User: The target is the nucleoside diphosphate kinase regulator from Xanthomonadaceae.

Target sequence: MTTASGLPPSITVSSHDLARLEAMLEAPAISQTPAAIALSAELNRATEVPVDQMPAGIVMMHSRVECEDDGTGDKHVLTLVYPREANVDEGKVSVLAPVGTALLGLSIGQAINWDAPGGRKLKLRVTAVHNDQA

Starting binder: SKEKKKVKDFLKDLAKITKAGTKDSLDKIKKTFKDFLDDVAGDPKLKEALNIAKEYEAQIVEGAKNEEGNLKLLNEFLRIEVTNLASELNFALN

Predicted complex (target, then binder):
């Protein structure tokens, strides 16, 4: 997870999301996958913040995220969810999918360069974040 | 488009197999990958989908070795990998 300049900043994650994500990552079917290893590394570096102190405009679990691929100009809308909630037709993207891992913890205006499966290089810029009070 | 339909049909077939979660699911997934890769080979419009699918096929085959002897764990692993593949392919094609 980096800025457009390629620096690897830590992400900010709510205490609630962090606890649930860590529990998910301990599942045996998940824990040894490349996706889980990458997300675990990011969470180990994360700044943990109580949910009521999260800055506005940070991508969290269940955020509806609008982003733009700066390389292609493509625009995307997705909702970041846990794997069991994933649903392509509803735009619900698993946090374990590389694109989901890349977006977690980004701020509006922030971009990330991500080396995705198939030799793809993603340059995604977050343009909007909609967080519900849960 | 015809290209997006091929990918959607591939993903639907994989999802059905992982929902069933049987002792034959890994073999059926391997066959479904082979048929898709053969069907789209050489189509420049589907080059990205081909490369993504090849990488996931390799990850599934390798990861399945870790789950031999535990059918429940194997099928959960397969379901998660297919879910991640679906997210990546749909993101790449939209």
């Amino acid at each position: 997870m980096t800025t457009a300049s390629g620096l690897p900043p830590s992400i900010t994650v709510s205490s609630h999301d962090l606890a649930r994500l860590e529990a998910m990552l301990e599942a045996p079917a998940i824990s040894q996958t490349p996706a889980a290893i990458a997300l675990s590394a990011e969470l180990n570096r994360a700044t943990e913040v109580p949910v009521d102190q999260m800055p506005a405009g940070i991508v969290m679990m269940h955020s509806r995220v609008e982003c733009e691929d700066d390389g292609t100009g493509d625009k995307h809308v997705l909702t970041l969810v846990y794997p069991r909630e994933a649903n392509v037709d509803e735009g619900k993207v698993s946090v374990l999918a590389p694109v989901g891992t890349a977006l977690l913890g980004l701020s509006i205006g922030q971009a990330i360069n991500w080396d995705a499966p198939g030799g793809r290089k993603l340059k995604l810029r977050v343009t909007a974040v909609h967080n519900d009070q849960a | 488009s015809k290209e997006k339909k091929k990918v959607k049909d591939f993903l639907k077939d994989l999802a059905k197999i992982t929902k069933a979660g049987t002792k034959d699911s890994l073999d059926k997934i391997k066959k479904t990958f082979k048929d898709f890769l053969d069907d789209v080979a050489g189509d420049p419009k589907l080059k990205e989908a081909l490369n993504i699918a090849k990488e996931y096929e390799a990850q599934i085959v390798e990861g399945a070795k870790n789950e031999e002897g535990n059918l429940k764990l194997l099928n959960e692993f397969l379901r998660i990998e297919v879910t991640n593949l679906a997210s990546e392919l749909n993101f790449a094609l939209n």

All structures and binding effects here are predictions from modelled interfaces, not measurements.

The first step is F91Q, where the binder's Phe91 rests against target His76, Val99, Leu122 and Leu124. What happens?

Model: The modelled interface deteriorates sharply, and no reliable binding arrangement emerges. Polar glutamine is probably a poor substitute for a ring in this largely hydrophobic pocket.

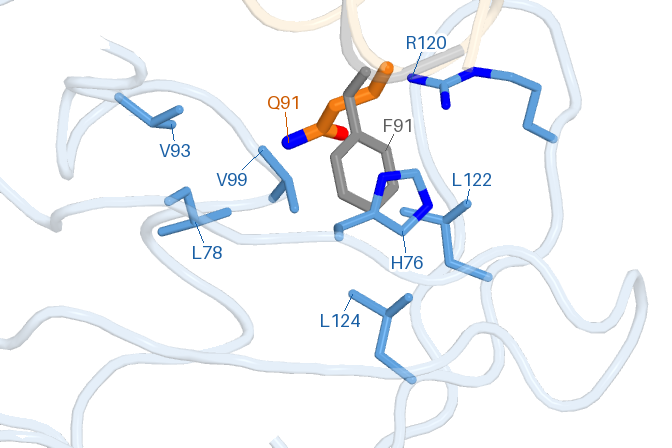
F91Q overlaid on the parent's pose near target His76, Val99, Leu122 and Leu124, with the old side chain gray, the new one orange and target residues blue. These views use one predicted model apiece and draw its polar contacts as dashes; the description keeps to bonds found in a majority of the models.

User: What about Y56K with L73M? Tyr56 touches target Pro117, and Leu73 touches target Pro28 and Ala29.

Model: The pair comes out far behind in the prediction. The binder cannot be placed with confidence, and this step doesn't separate the mutations' effects.

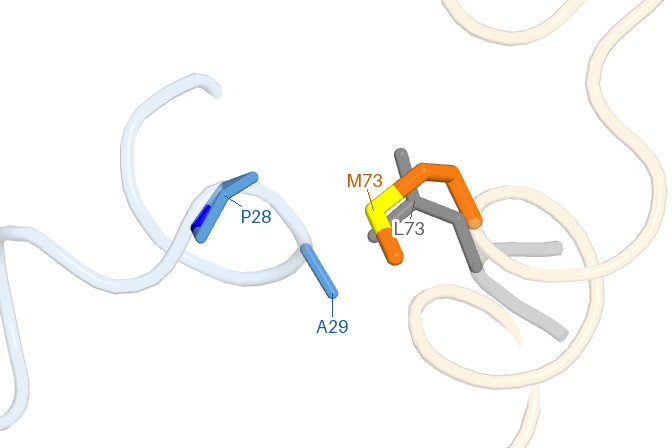
L73M beside target Pro28 and Ala29.

User: Next are E67L and S87A. Glu67 grazes target Pro28, while Ser87 brushes target Val88, Val93, Ser94 and Ala97.

Model: The modelled interface improves greatly, making this the parent. Leu67 remains peripheral, but Ala87 settles against target Val93. Binder Ile52 and Thr83 gain contacts with target Pro117 and Ala86, respectively. Removing a hydroxyl may suit this nonpolar patch, though neither mutation is tested alone.

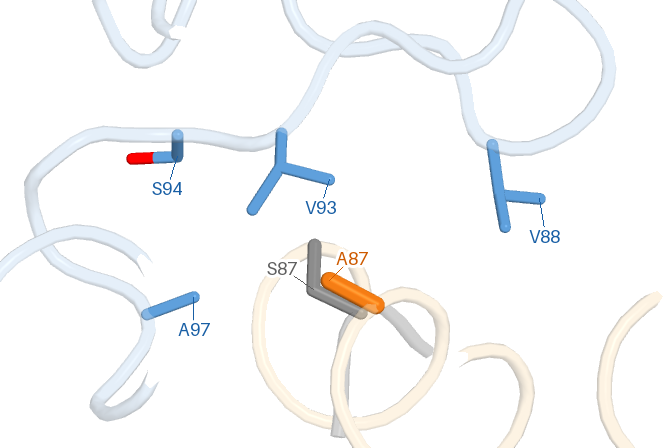
S87A among target Val88, Val93, Ser94 and Ala97.

User: And L73D with N90V? Leu73 now lies against target Pro28, and Asn90 against target Val88.

Model: This comes out ahead in the prediction, and both carry forward. Each keeps its partner, while binder Arg79 and Ile80 pick up target Pro83. Valine plausibly matches its hydrophobic neighbour better, but the credit belongs to the pair.

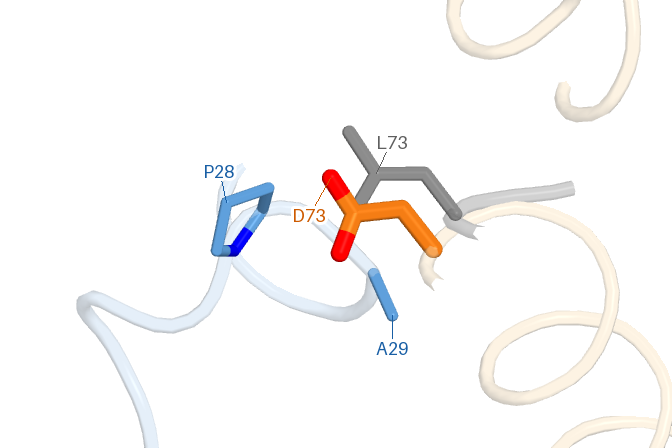
L73D near target Pro28 and Ala29.

User: Binder Phe77 covers target Ala29 and Thr33. How does F77K fare?

Model: It falls far behind in the prediction. Lysine keeps target Ala29 but loses Thr33, suggesting that a flexible, charged chain cannot replace the ring's broad surface.

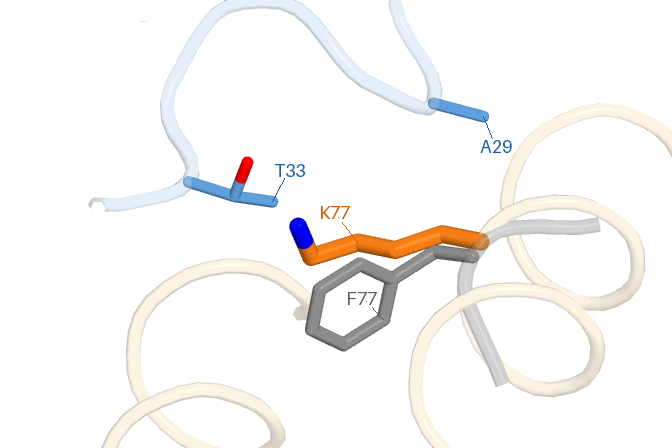
F77K with target Ala29 and Thr33.

User: What does E81D do, given that Glu81 only skims target Thr33?

Model: The modelled interface deteriorates. Aspartate makes no lasting target contact, binder Glu48 loses its salt bridge to target Arg120, and binder Arg79 its hydrogen bond to target Pro83. The effect may be indirect, since aspartate favors helices less than glutamate does.

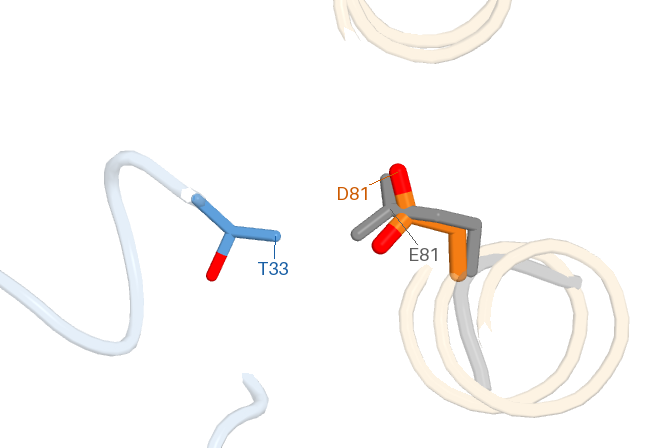
E81D near target Thr33.

User: F91Y adds a hydroxyl to the ring that now sits among target His76, Val99, Trp114 and Leu124. What follows?

Model: The modelled interface deteriorates greatly. Tyrosine hydrogen-bonds to target Asp69 and trades Trp114 for Leu122, while the binder loses contacts with target Pro83. Accommodating the hydroxyl may shift the helix at a cost the new bond cannot repay.

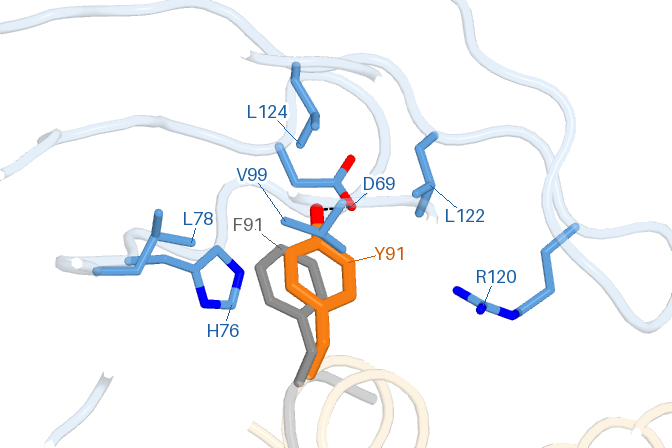
F91Y among target Asp69, His76, Val99, Leu122 and Leu124.

User: Suppose that same F91Y comes with I80V, where Ile80 touches target Ile30 and Pro83?

Model: That also lands far behind the parent in the prediction. Val80 retains only target Ile30, and Tyr91 only target His76 and Val99. Tyrosine could account for the decline by itself, so valine's share is unclear.

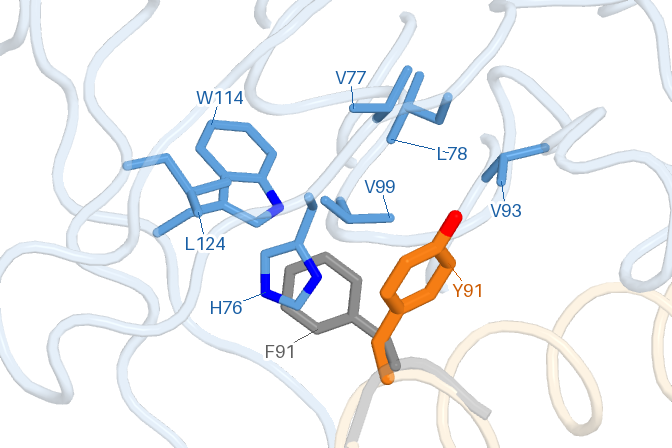
F91Y near target His76, Val99, Trp114 and Leu124.

User: Y56F removes a hydroxyl. In this parent, Tyr56 makes only glancing contact with target Pro98.

Model: The modelled interface improves, and Y56F joins the parent. Phe56 lies against target Pro98 and Pro117, and binder Glu88 adds packing against target Val99. A less polar ring probably fits better against the prolines.

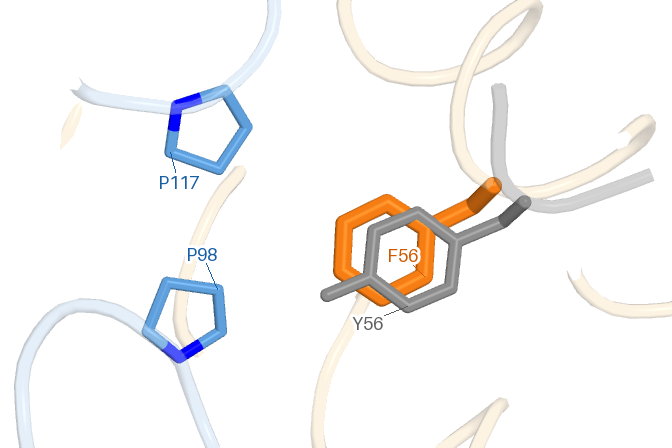
Y56F beside target Pro98 and Pro117.

User: How about N66D with A92V? Asn66 hardly reaches target Gln32, and Ala92 just brushes target Arg120.

Model: Together they come out behind in the prediction. Asp66 stays marginal and Val92 meets target Arg120, but binder Phe56, Glu88 and Phe91 lose packing against target Pro98, Val99 and Trp114, respectively. Those central losses may outweigh the gain, whichever mutation causes them.

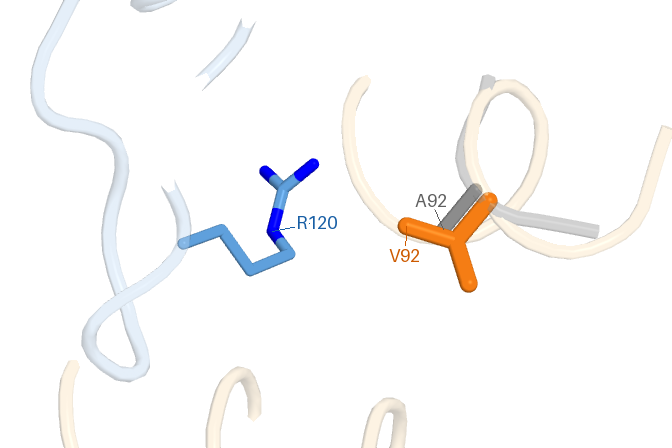
A92V next to target Arg120.

User: And N66S alone, at that light contact with target Gln32?

Model: The prediction is essentially unchanged, so the parent stays. Serine has no persistent target contact, suggesting this position contributes little here.

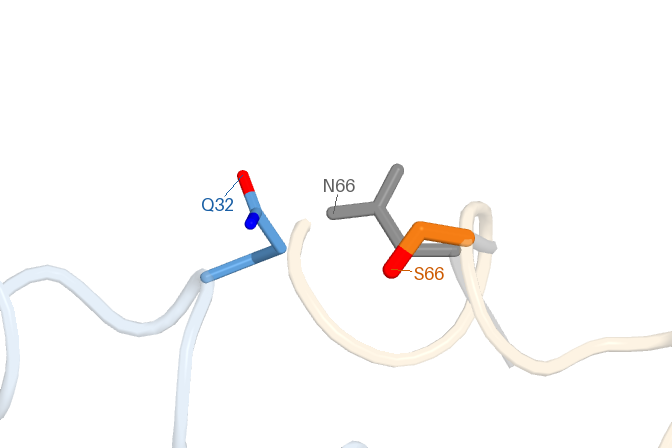
N66S near target Gln32.

User: What happens with F56K, replacing the ring against target Pro98 and Pro117?

Model: The modelled interface deteriorates severely. Lysine finds no stable partner, and binder Glu55 and Glu88 lose their hydrogen bonds to the target backbone at Gly118 and Val99. The ring seems to help seat its neighbours, which could also explain the earlier Y56K pair.

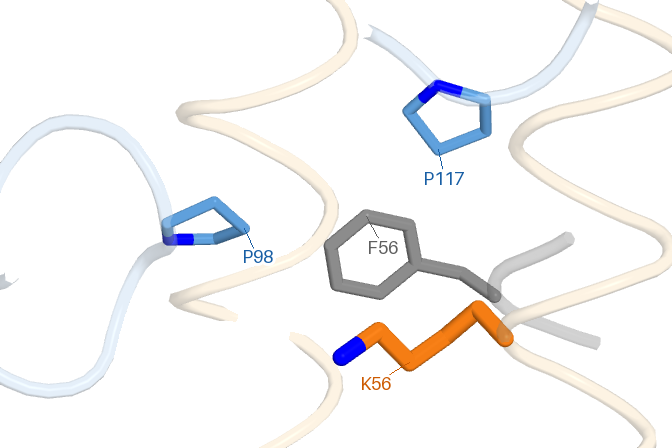
F56K with target Pro98 and Pro117.

User: Next come A87M and E88F. Ala87 touches target Val93. Glu88 nestles among target Pro98, Val99, Trp114 and Pro117, hydrogen-bonding to Val99's backbone.

Model: This step comes out far behind in the prediction, with no dependable placement of the binder. Phenylalanine's side chain cannot make that bond, and either larger residue might crowd the site.

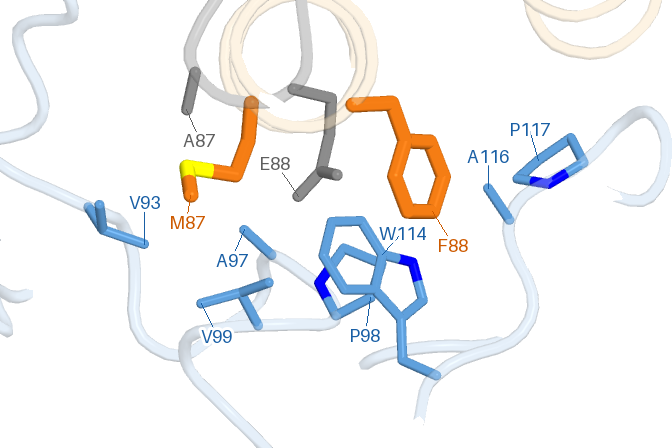
E88F and A87M near target Val93, Pro98, Val99, Trp114 and Pro117.

User: E55K reverses a charge. Glu55 leans on target Pro117 and hydrogen-bonds to the backbone of Gly118. What is the result?

Model: The modelled interface deteriorates. Lysine still touches target Pro117, but the bond disappears and binder Phe56 loses that proline. The target loop probably prefers a hydrogen-bond acceptor, which lysine's side chain lacks.

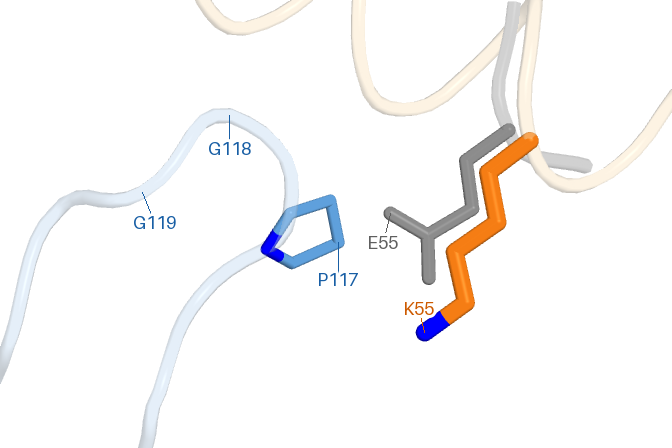
E55K beside target Pro117, Gly118 and Gly119.

User: What about A92L, where alanine scarcely reaches target Arg120?

Model: It comes out ahead in the prediction and is kept. Leucine rests against target Arg120, plausibly along the nonpolar part of its side chain. Valine reached it too, but came with N66D and is less suited to helices, either of which might explain the difference.

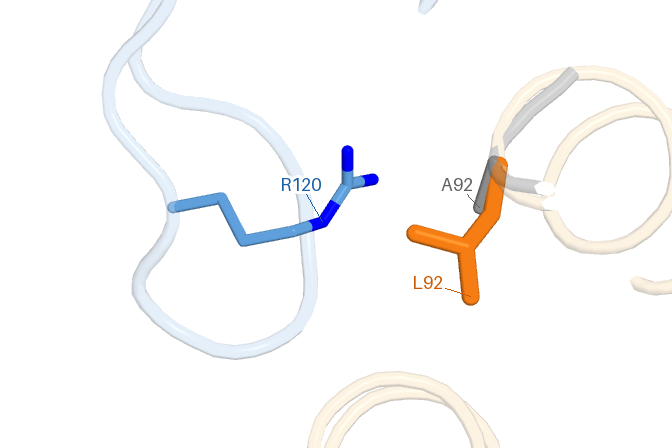
A92L next to target Arg120.

User: Now I52G with D73E. Ile52 contacts target Pro117, and Asp73 contacts target Pro28.

Model: The modelled interface deteriorates greatly. Glu73 adds a hydrogen bond to target Ala29's backbone, but Gly52 only grazes target Pro117 and Gly118, and binder Glu55 loses both. Glycine may remove support for that loop and loosen the helix, though its effect isn't isolated.

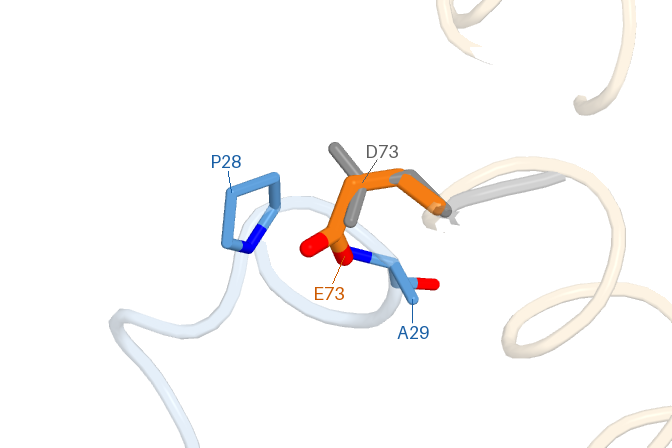
D73E near target Pro28 and Ala29.

User: And Q59R with F91I? Gln59 touches target Pro34, while Phe91 meets target His76, Val99, Trp114 and Leu124.

Model: The prediction puts this pair far behind. Arg59 merely brushes target Ala35, and Ile91 loses target His76 and Leu124. Isoleucine probably underfills the pocket, although Q59R may contribute too.

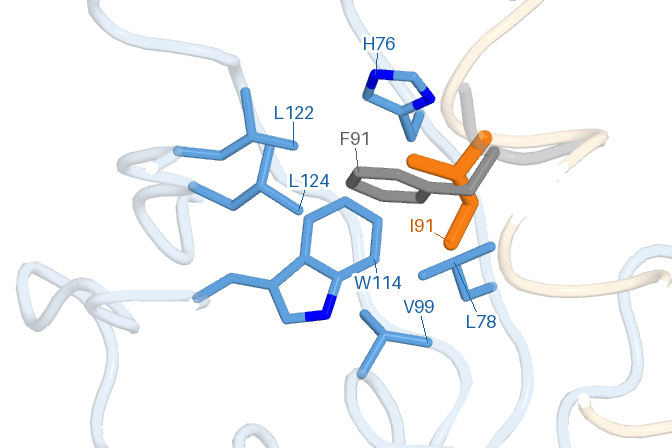
F91I among target His76, Val99, Trp114 and Leu124.

User: What of E88Y with F91L, changing both the glutamate bonded to target Val99 and the ring in that same pocket?

Model: The modelled interface deteriorates drastically. No convincing complex forms, so there are no contacts to explain it. Losing the carboxylate, the pocket's ring or both may be responsible.

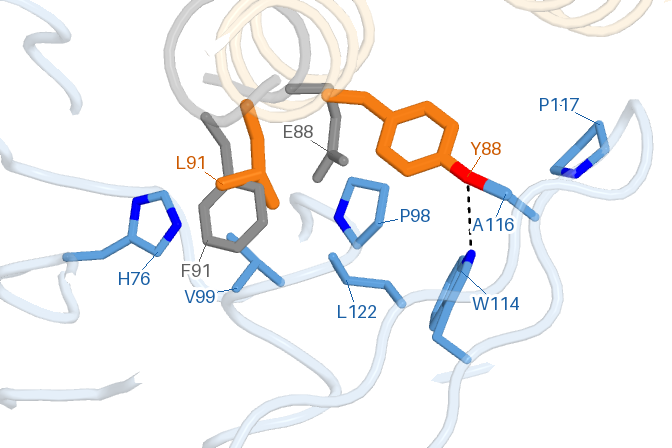
E88Y and F91L near target His76, Pro98, Val99, Trp114 and Pro117.

User: Which design is best overall, and what does this target want?

Model: The parent carrying Y56F, E67L, L73D, S87A, N90V and A92L comes out far ahead of the start in the prediction, with a confidently modelled interface.

Final binder: SKEKKKVKDFLKDLAKITKAGTKDSLDKIKKTFKDFLDDVAGDPKLKEALNIAKEFEAQIVEGAKNLEGNLKDLNEFLRIEVTNLAAELVFLLN

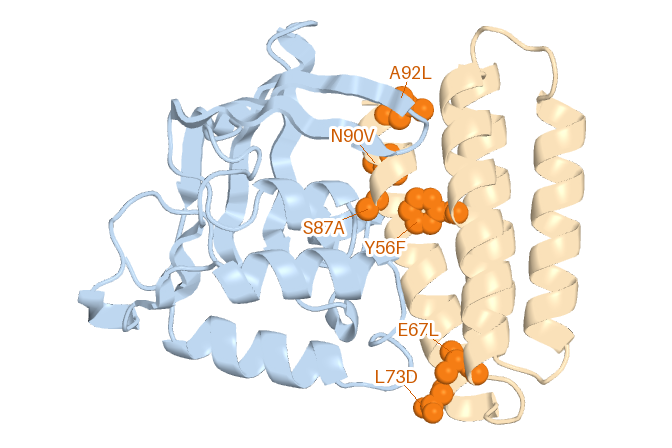
The final complex, with the target pale blue, the binder pale orange and side chains that differ from the start as orange spheres.

The predictions favor phenylalanine at three binder positions: 91 in the pocket of target His76, Val99, Trp114 and Leu124, 56 against target Pro98 and Pro117, and 77 over target Ala29 and Thr33. They also favor glutamates at binder positions 55 and 88 that hydrogen-bond to the target backbone, and leucine at 92 against target Arg120. Binder Ile52, Ala87 and Val90 supply nonpolar packing, though their support, like that for Glu88, comes from paired mutations.

The predictions disfavor lysine at binder positions 55, 56 and 77, aspartate at 81, and glutamine or even tyrosine at 91. Pairs that put glycine at 52, aliphatic residues at 91 or extra bulk at 87 and 88 also fare poorly. A new hydrogen bond is not expected to help when the surrounding packing is lost along the way.